# Substitutions in a minibinder against YtkD

The target was the 8-oxo-dGTP diphosphatase YtkD from Bacillota.

Target sequence: MKVSFYESVAEHDLKFAVIISRYLKQWVFCKHKQRKTFEIPGGHRENGESIEACARRELYEETGAVTYTLERLCDYGVVEKTGSKESFGTIFYAEIEKMADLPDSEIEKIFLSKELPECWTYPEIQPYMIDEYKRRRGS

Starting binder sequence: SEAYRRAYRLLEEAERAGLSDEEKERVADEAYRIINEARGGRLRPVVFEGFEDKAEMLEVKREFLKPLIELLQ

Modelled complex:
């Protein structure tokens, strides 16, 4: 599995939004009810939804965030195996100012973390997305 | 509301009383419980991770709780 980063991918090809999120100067991660690992907030784009609308919906659904800034960072592609078709998404950055109650969802709990977790659901992807954010923003 | 005043007072008193870190944690947990009960048990569990300094973690936890208390108004 390999991740690559792009300045622009055609909107039609973008299937996922990932939102690197901070709140109170801490990283925000999600624990899925059926998994033991951490994830960066995000999810699949729905029919008729722009990639930005997807990001806003997933951020609310997974963290309860209601007031925040949101900025597009870049697009990315993932190839699961050599020779497999590349799938694309967009990485956003959110600085969260206010969270509401967590809506009913597949998320068991959220983490406010000073440091990056060691146990990722997607260890070949998610740490590299954070590294790319750091490279672009210097945070 | 009564829940708002209780939670706010707990957090304010913890700040002023010179409590140990363990006592501050218990006070913060009580404030969270009060807020969660007032919200019908619908607050998300939140874990504070990666802090080597417990005092720093407790400060972040207090700052997390303050906006939630405002929602009770």

All structures and outcomes were computational predictions, and none was checked by experiment.

## Leu68→Lys

Applied to the starting design, which served as the first reference, Leu68→Lys was predicted to be detrimental to binding. Leu68, in the binder's third helix, had only grazed target Met99, yet the lysine variant could not be placed confidently on the target. So marginal a contact did not explain the loss, although a charged side chain may have disturbed hydrophobic packing around the helix. Leu68 was retained.

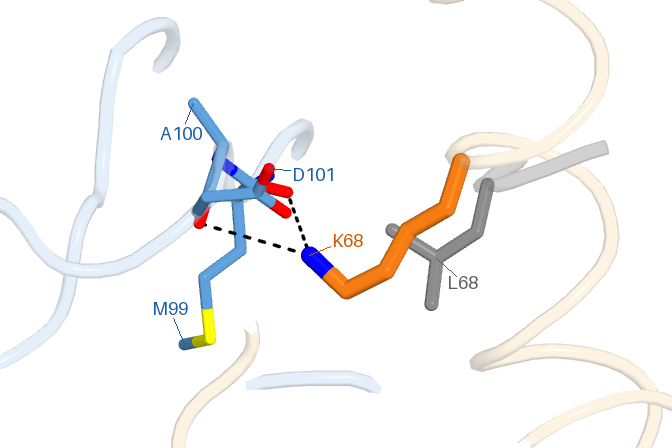
Leu68→Lys, with the old side chain in gray, the new one in orange and target Met99, Ala100 and Asp101 in blue. Dashes in these pictures mark polar contacts in a single prediction; the text goes by what most predictions agree on, which may be fewer bonds.

## Leu71→Tyr

Leu71→Tyr raised the predicted affinity relative to the reference. Near the end of the binder's third helix, the leucine had made only glancing contact with target Lys98 and Met99. The tyrosine rested against target Val66, Lys98 and Ala100, suggesting that its broad ring covered nonpolar surface that the leucine had missed. This variant became the reference.

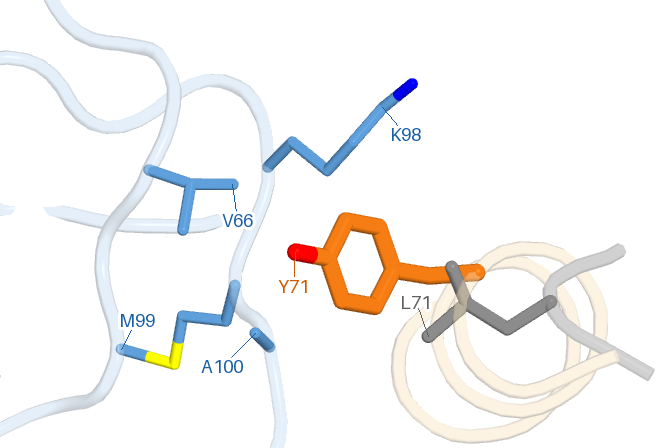
Leu71→Tyr beside target Val66, Lys98, Met99 and Ala100.

## Leu43→Ile + Phe51→Leu + Leu68→Tyr

Of the reference and the Leu43→Ile + Phe51→Leu + Leu68→Tyr variant, the better predicted binder was the reference, by a wide margin. In the binder's loops, Leu43 had lain against target Asp101, and Phe51 against target Gln26 and Lys114, while Leu68 in the third helix had met target Ala100. The variant gave no reliable complex, so the effects of altered branching, a lost ring and added bulk could not be separated. None was kept.

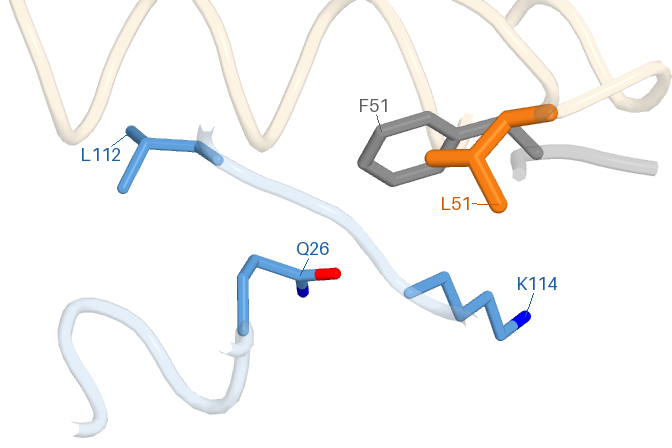
Phe51→Leu near target Gln26, Leu112 and Lys114, with the variant laid onto the reference pose.

## Val46→Glu

With Val46→Glu, predicted binding fell sharply. Val46, in the binder's strand, had nestled against target Ile110 and Leu112, between binder residues that formed backbone hydrogen bonds with the same target strand. The glutamate variant had no dependable binding position. Burying a carboxylate against these aliphatic side chains was probably costly, and glutamate is also less suited to a strand than valine. The reference was unchanged.

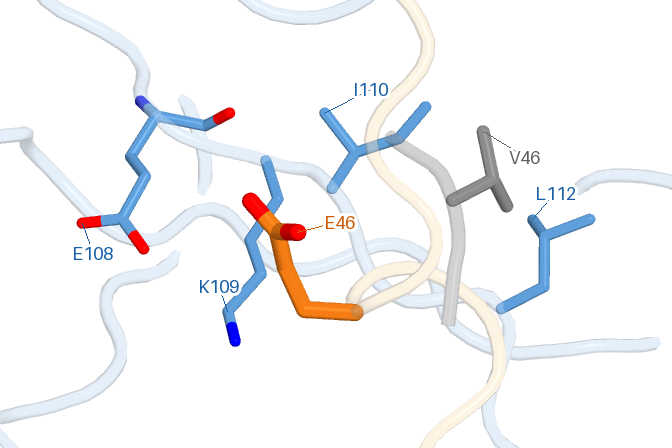
Val46→Glu near target Glu108, Lys109, Ile110 and Leu112, with the variant superimposed on the reference pose.

## Arg44→Asn + Phe64→Thr + Leu68→Phe

Arg44→Asn + Phe64→Thr + Leu68→Phe was predicted to disfavor complex formation strongly. Binder loop residue Arg44 had touched target Leu102 and made a backbone hydrogen bond to target Asp101. In the third helix, Phe64 had covered target Tyr23 and Leu112, and Leu68 had met target Ala100. The variant's placement was uncertain. A small, polar threonine may have left the hydrophobic patch uncovered, but its effect was not isolated. The set was discarded.

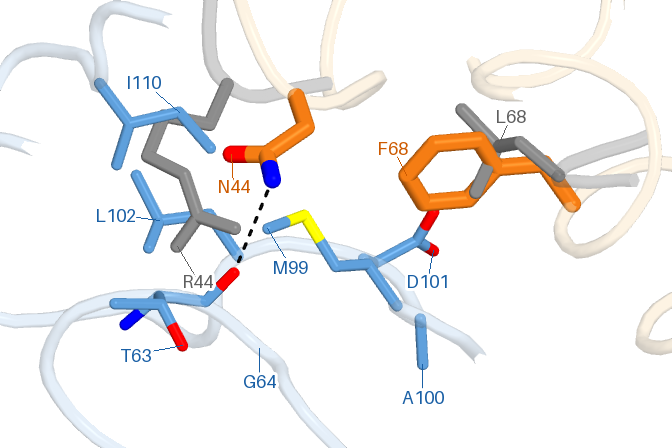
Arg44→Asn and Leu68→Phe among target residues including Met99, Ala100, Asp101 and Leu102.

## Tyr71→Met

Tyr71→Met was predicted to be detrimental to binding. The methionine kept the third helix in contact with target Lys98 and Ala100 but did not reach Val66. Elsewhere, binder Arg44 gained contact with target Glu108, while binder Glu49 and Phe64 parted from target Phe111 and Leu112, respectively. A flexible chain may have braced the helix end less well than a ring. Tyr71 stayed in the reference.

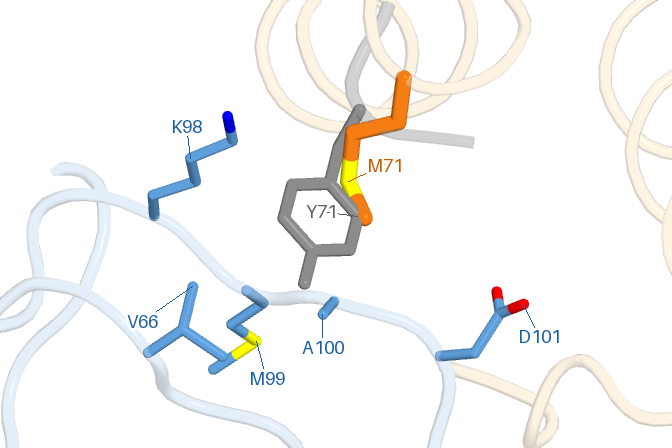
Tyr71→Met beside target Val66, Lys98, Met99, Ala100 and Asp101.

## Gly50→Tyr

Gly50→Tyr greatly lowered the computed affinity. Gly50, in the loop after the binder's strand, had only brushed target Lys114 and Glu115, and the variant yielded no trustworthy arrangement of the two proteins. Glycine permits backbone angles that other residues resist, so tyrosine may have strained the turn or simply lacked room. The glycine was kept.

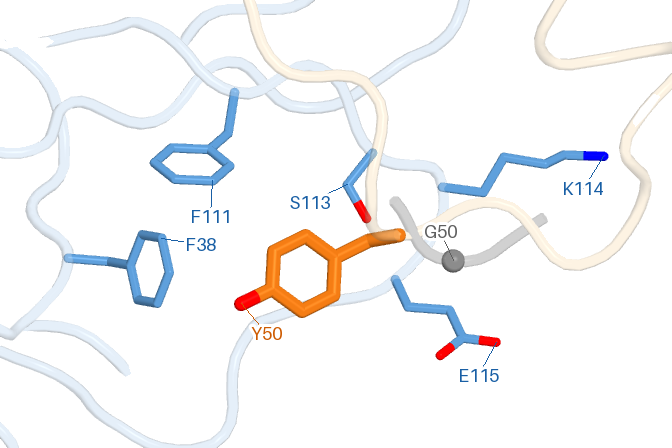
Gly50→Tyr near target Phe38, Phe111, Ser113, Lys114 and Glu115.

## Leu72→Phe

Between the reference and the Leu72→Phe variant, the reference was by far the better predicted binder. Leu72, at the end of the binder's third helix, had scarcely reached target Asp101, and with phenylalanine the binding mode was unresolved. The contacts offered no clear cause, though the larger ring may have upset the binder's own packing. The substitution was dropped.

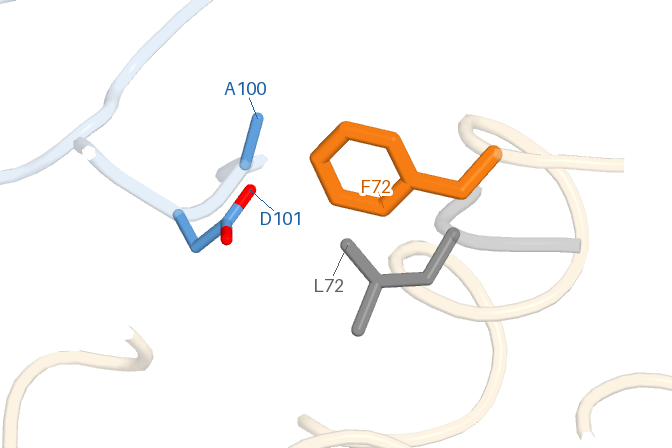
Leu72→Phe next to target Ala100 and Asp101.

## Phe64→Tyr + Pro67→Lys + Tyr71→Leu

When Phe64→Tyr + Pro67→Lys + Tyr71→Leu was applied to the binder's third helix, predicted binding rose substantially. Tyr64 kept the ring contacts with target Tyr23 and Leu112. Pro67 had only skimmed target Tyr23, whereas Lys67 lay against target Leu24. The restored Leu71 met target Lys98, Met99 and Ala100, giving up Val66, and binder Leu68 lost contact with target Ala100.

Proline interrupts helical hydrogen bonding, so its replacement may have let the helix settle better, with the lysine's long aliphatic stem suiting the target's leucine. No substitution could be credited alone, however. All three were carried into the new reference.

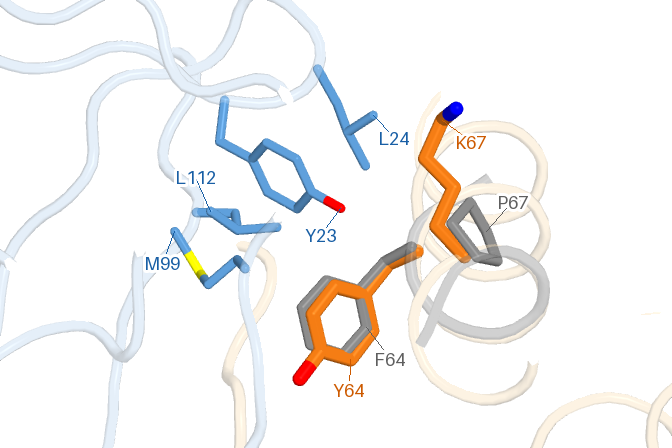
Phe64→Tyr and Pro67→Lys with target Tyr23, Leu24, Met99 and Leu112.

## Val47→Ile

Val47→Ile was predicted to leave complex formation essentially unaffected. At this position in the binder's strand, both residues leaned on target Lys109 and Phe111 and formed backbone hydrogen bonds with target Ile110 and Leu112. Both are β-branched and hydrophobic, and the extra carbon apparently added nothing useful. The reference kept valine.

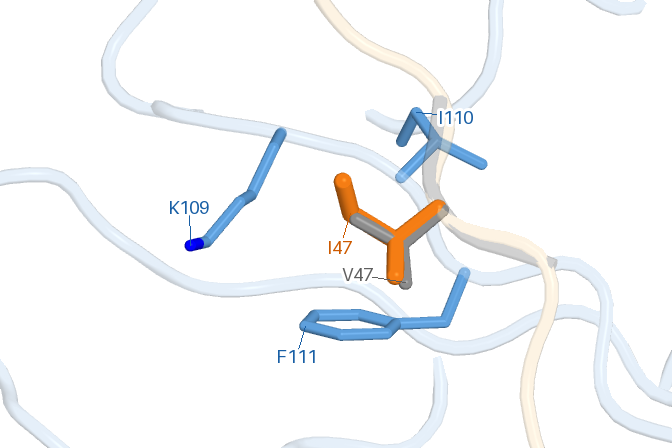
Val47→Ile against target Lys109, Ile110 and Phe111.

## Val60→Tyr

Applied to the reference, Val60→Tyr was predicted to impair binding. Val60, in the binder's third helix, had contacted target Leu24, whereas the tyrosine met target Gln26 instead. Binder Val46 also lost contact with target Ile110. Binder Glu52 was no longer near the like charge of target Glu115, but the lost hydrophobic contacts may have outweighed that relief. The variant was not adopted.

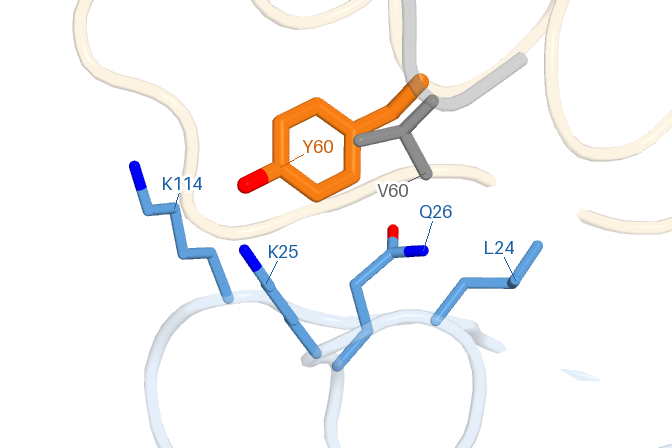
Val60→Tyr near target Leu24, Lys25, Gln26 and Lys114.

## Glu56→Tyr

Relative to the reference, Glu56→Tyr raised the modelled affinity. Glu56, in the binder's third helix, had rested against target Lys114 and formed a salt bridge with it. The tyrosine gave up the charge pair but still lay along the lysine, and it added a hydrogen bond to target Gln26. Binder Tyr64 gained contact with target Leu24, and binder Glu52 no longer sat close to target Glu115.

Tyrosine plausibly suited this site because its ring could cover the lysine's aliphatic stem while its hydroxyl reached a polar partner. This variant became the reference.

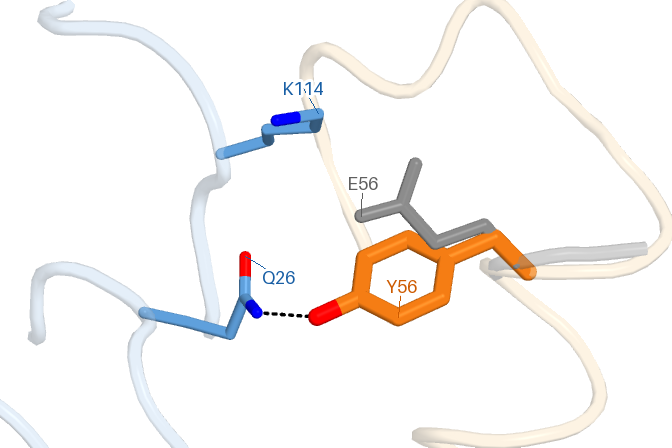
Glu56→Tyr with target Gln26 and Lys114.

## Val47→Ile in the Tyr56 background

Of the new reference and its Val47→Ile variant, the better predicted binder was the reference. The isoleucine preserved the strand's backbone hydrogen bonds and its contact with target Phe111, and it also reached target Lys109. Neighboring binder Val46, however, lost contact with target Ile110. The added bulk may have shifted the strand, making a previously neutral substitution unfavorable in this background. Val47 was again retained.

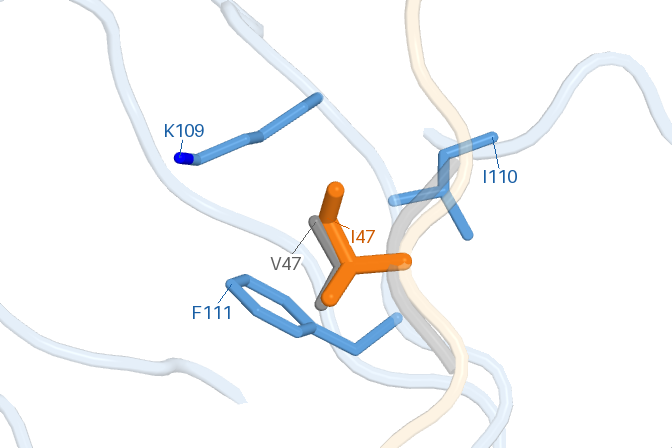
Val47→Ile alongside target Lys109, Ile110 and Phe111.

## Arg39→Lys + Glu49→Phe + Tyr64→Phe

With Arg39→Lys + Glu49→Phe + Tyr64→Phe, expected binding dropped steeply. In the binder's second helix, Lys39 kept the salt bridge to target Asp101 but not the arginine's packing against it. In the strand, Phe49 preserved the backbone pairing and the contact with target Ser113, added a backbone hydrogen bond to that serine, and reached target Phe38, Phe111 and Pro117. Binder Phe64 had the same partners as the tyrosine, while binder Val60 separated from target Leu24.

The contacts did not readily explain so large a loss, and no single substitution could be blamed. The reference was unchanged.

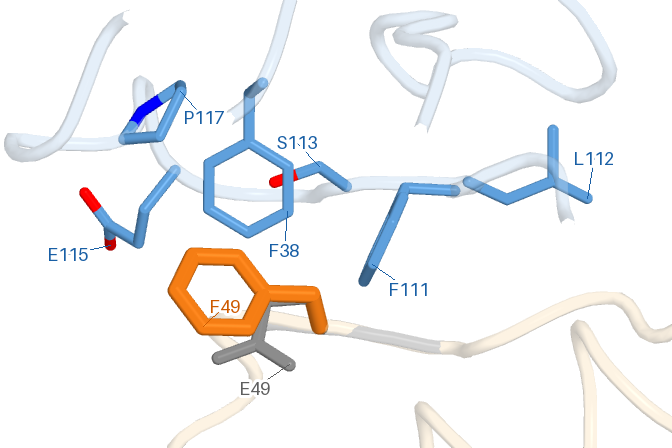
Glu49→Phe among target residues including Phe38, Phe111, Ser113 and Pro117.

## Leu68→Arg

Leu68→Arg was predicted to disfavor complex formation strongly. In the reference, this third-helix leucine touched target Asp101. The arginine contacted target Ala100 and Asp101 and formed a salt bridge with the latter. However, binder Leu43 lost its contact with that aspartate, binder Arg44 lost its backbone hydrogen bond to it, and binder Tyr64 left target Leu24. The new cation may have competed for a residue already paired with binder Arg39, a reading also compatible with the earlier lysine result. Leu68 was kept.

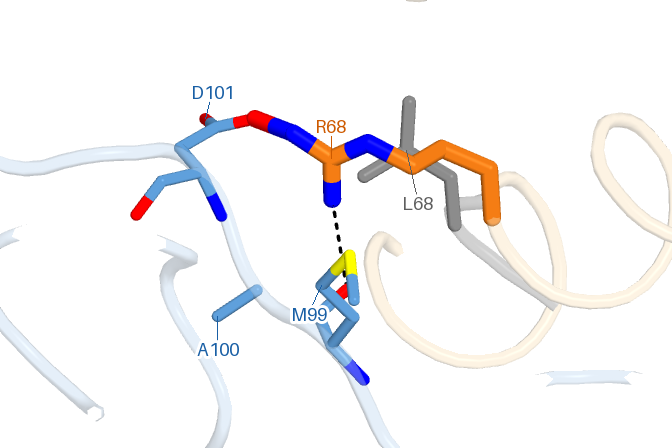
Leu68→Arg beside target Met99, Ala100 and Asp101.

## Glu49→Leu

Glu49→Leu was predicted to be detrimental to binding. The leucine maintained the binder strand's backbone hydrogen bonds with target Leu112 and Lys114 and its contact with target Ser113, and it additionally reached target Phe38 and Phe111. These contacts did not account for the decline. Together with the variant containing Phe49, the result suggested that a polar or charged side chain suited this end of the strand better. The glutamate remained.

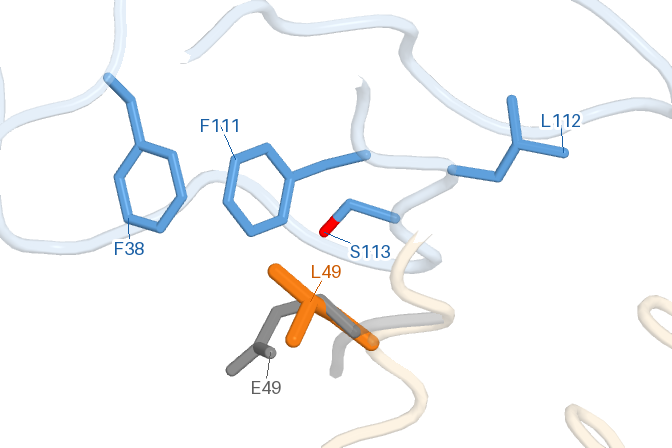
Glu49→Leu near target Phe38, Phe111, Leu112 and Ser113.

## Phe51→Lys + Tyr64→Phe + Leu71→Val

Phe51→Lys + Tyr64→Phe + Leu71→Val lowered the predicted affinity. In the binder's loop, Phe51 had lain against target Gln26 and Lys114. Lys51 instead contacted target Glu115, made a backbone hydrogen bond to it and formed a salt bridge with target Glu118. In the third helix, Phe64 kept target Tyr23 and Leu24 but lost Leu112, and Val71 kept target Lys98 while exchanging Met99 for Ala100.

Elsewhere, binder Asp53 gained a salt bridge with target Lys114 and binder Met57 met target Gln26, but binder Val46 parted from target Leu112. Uncovering that leucine may have cost more than the new charge pairs supplied, although the individual contributions were unknown. The variant was not carried forward.

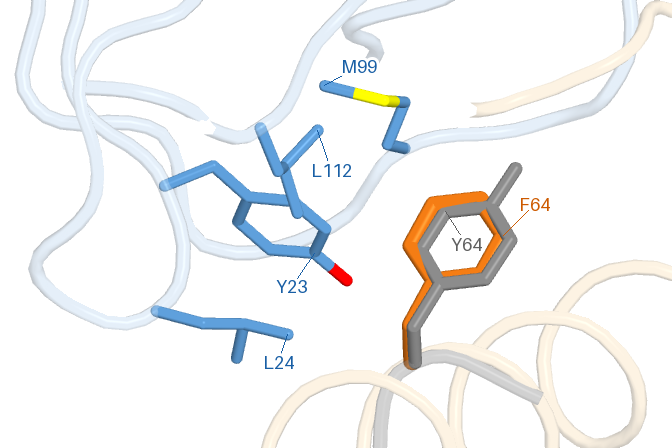
Tyr64→Phe with target Tyr23, Leu24, Met99 and Leu112.

## Glu56→Tyr + Phe64→Tyr + Pro67→Lys

The best design overall differed from the start by Glu56→Tyr + Phe64→Tyr + Pro67→Lys, position 71 having returned to leucine. It was predicted to bind far better than the starting design, and its interface was modelled with confidence.

Final binder sequence: SEAYRRAYRLLEEAERAGLSDEEKERVADEAYRIINEARGGRLRPVVFEGFEDKAYMLEVKREYLKKLIELLQ

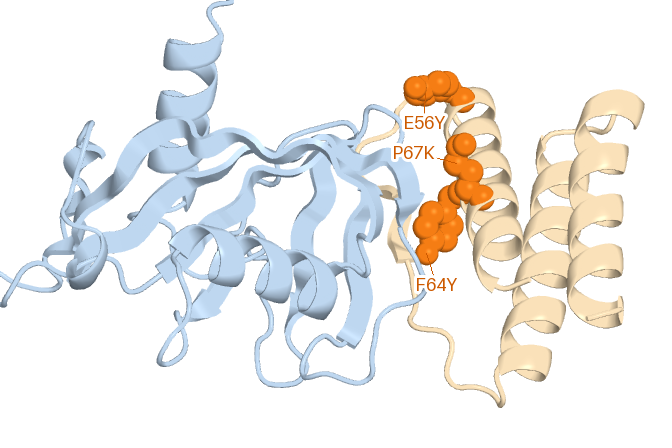
The final complex, with the target in pale blue, the binder in pale orange and the side chains that differ from the start as orange spheres.

The predictions favored a binder whose residues 45 to 49 paired through the backbone with target Ile110, Leu112 and Lys114. Along this binder segment, they preferred a nonpolar valine at 46 against target Ile110 and Leu112, a compact valine at 47 and glutamate at 49, followed by glycine at 50. Binder Phe51 covered target Gln26 and Lys114, and binder Arg39, Leu43 and Arg44 held target Asp101, although none of these binder residues was varied alone.

On the binder's third helix, the favored pattern was a hydrogen-bonding aromatic at 56 for target Gln26 and Lys114, a small hydrophobic residue at 60, and leucines at 68 and 72. Tyrosine at 64, over target Tyr23, Leu24 and Leu112, was favored as part of a set with lysine in place of proline at 67 and leucine at 71. While Phe64 and Pro67 were present, tyrosine had been preferred at 71.

The predictions argued against a negative charge at binder position 46, a positive charge at 68, hydrophobic replacements at 49 and bulky rings at 50, 60 or 72. Added salt bridges or packing did not by themselves improve predicted binding, and variants that loosened the existing hydrophobic contacts with target Leu24, Ile110 or Leu112 consistently fared worse.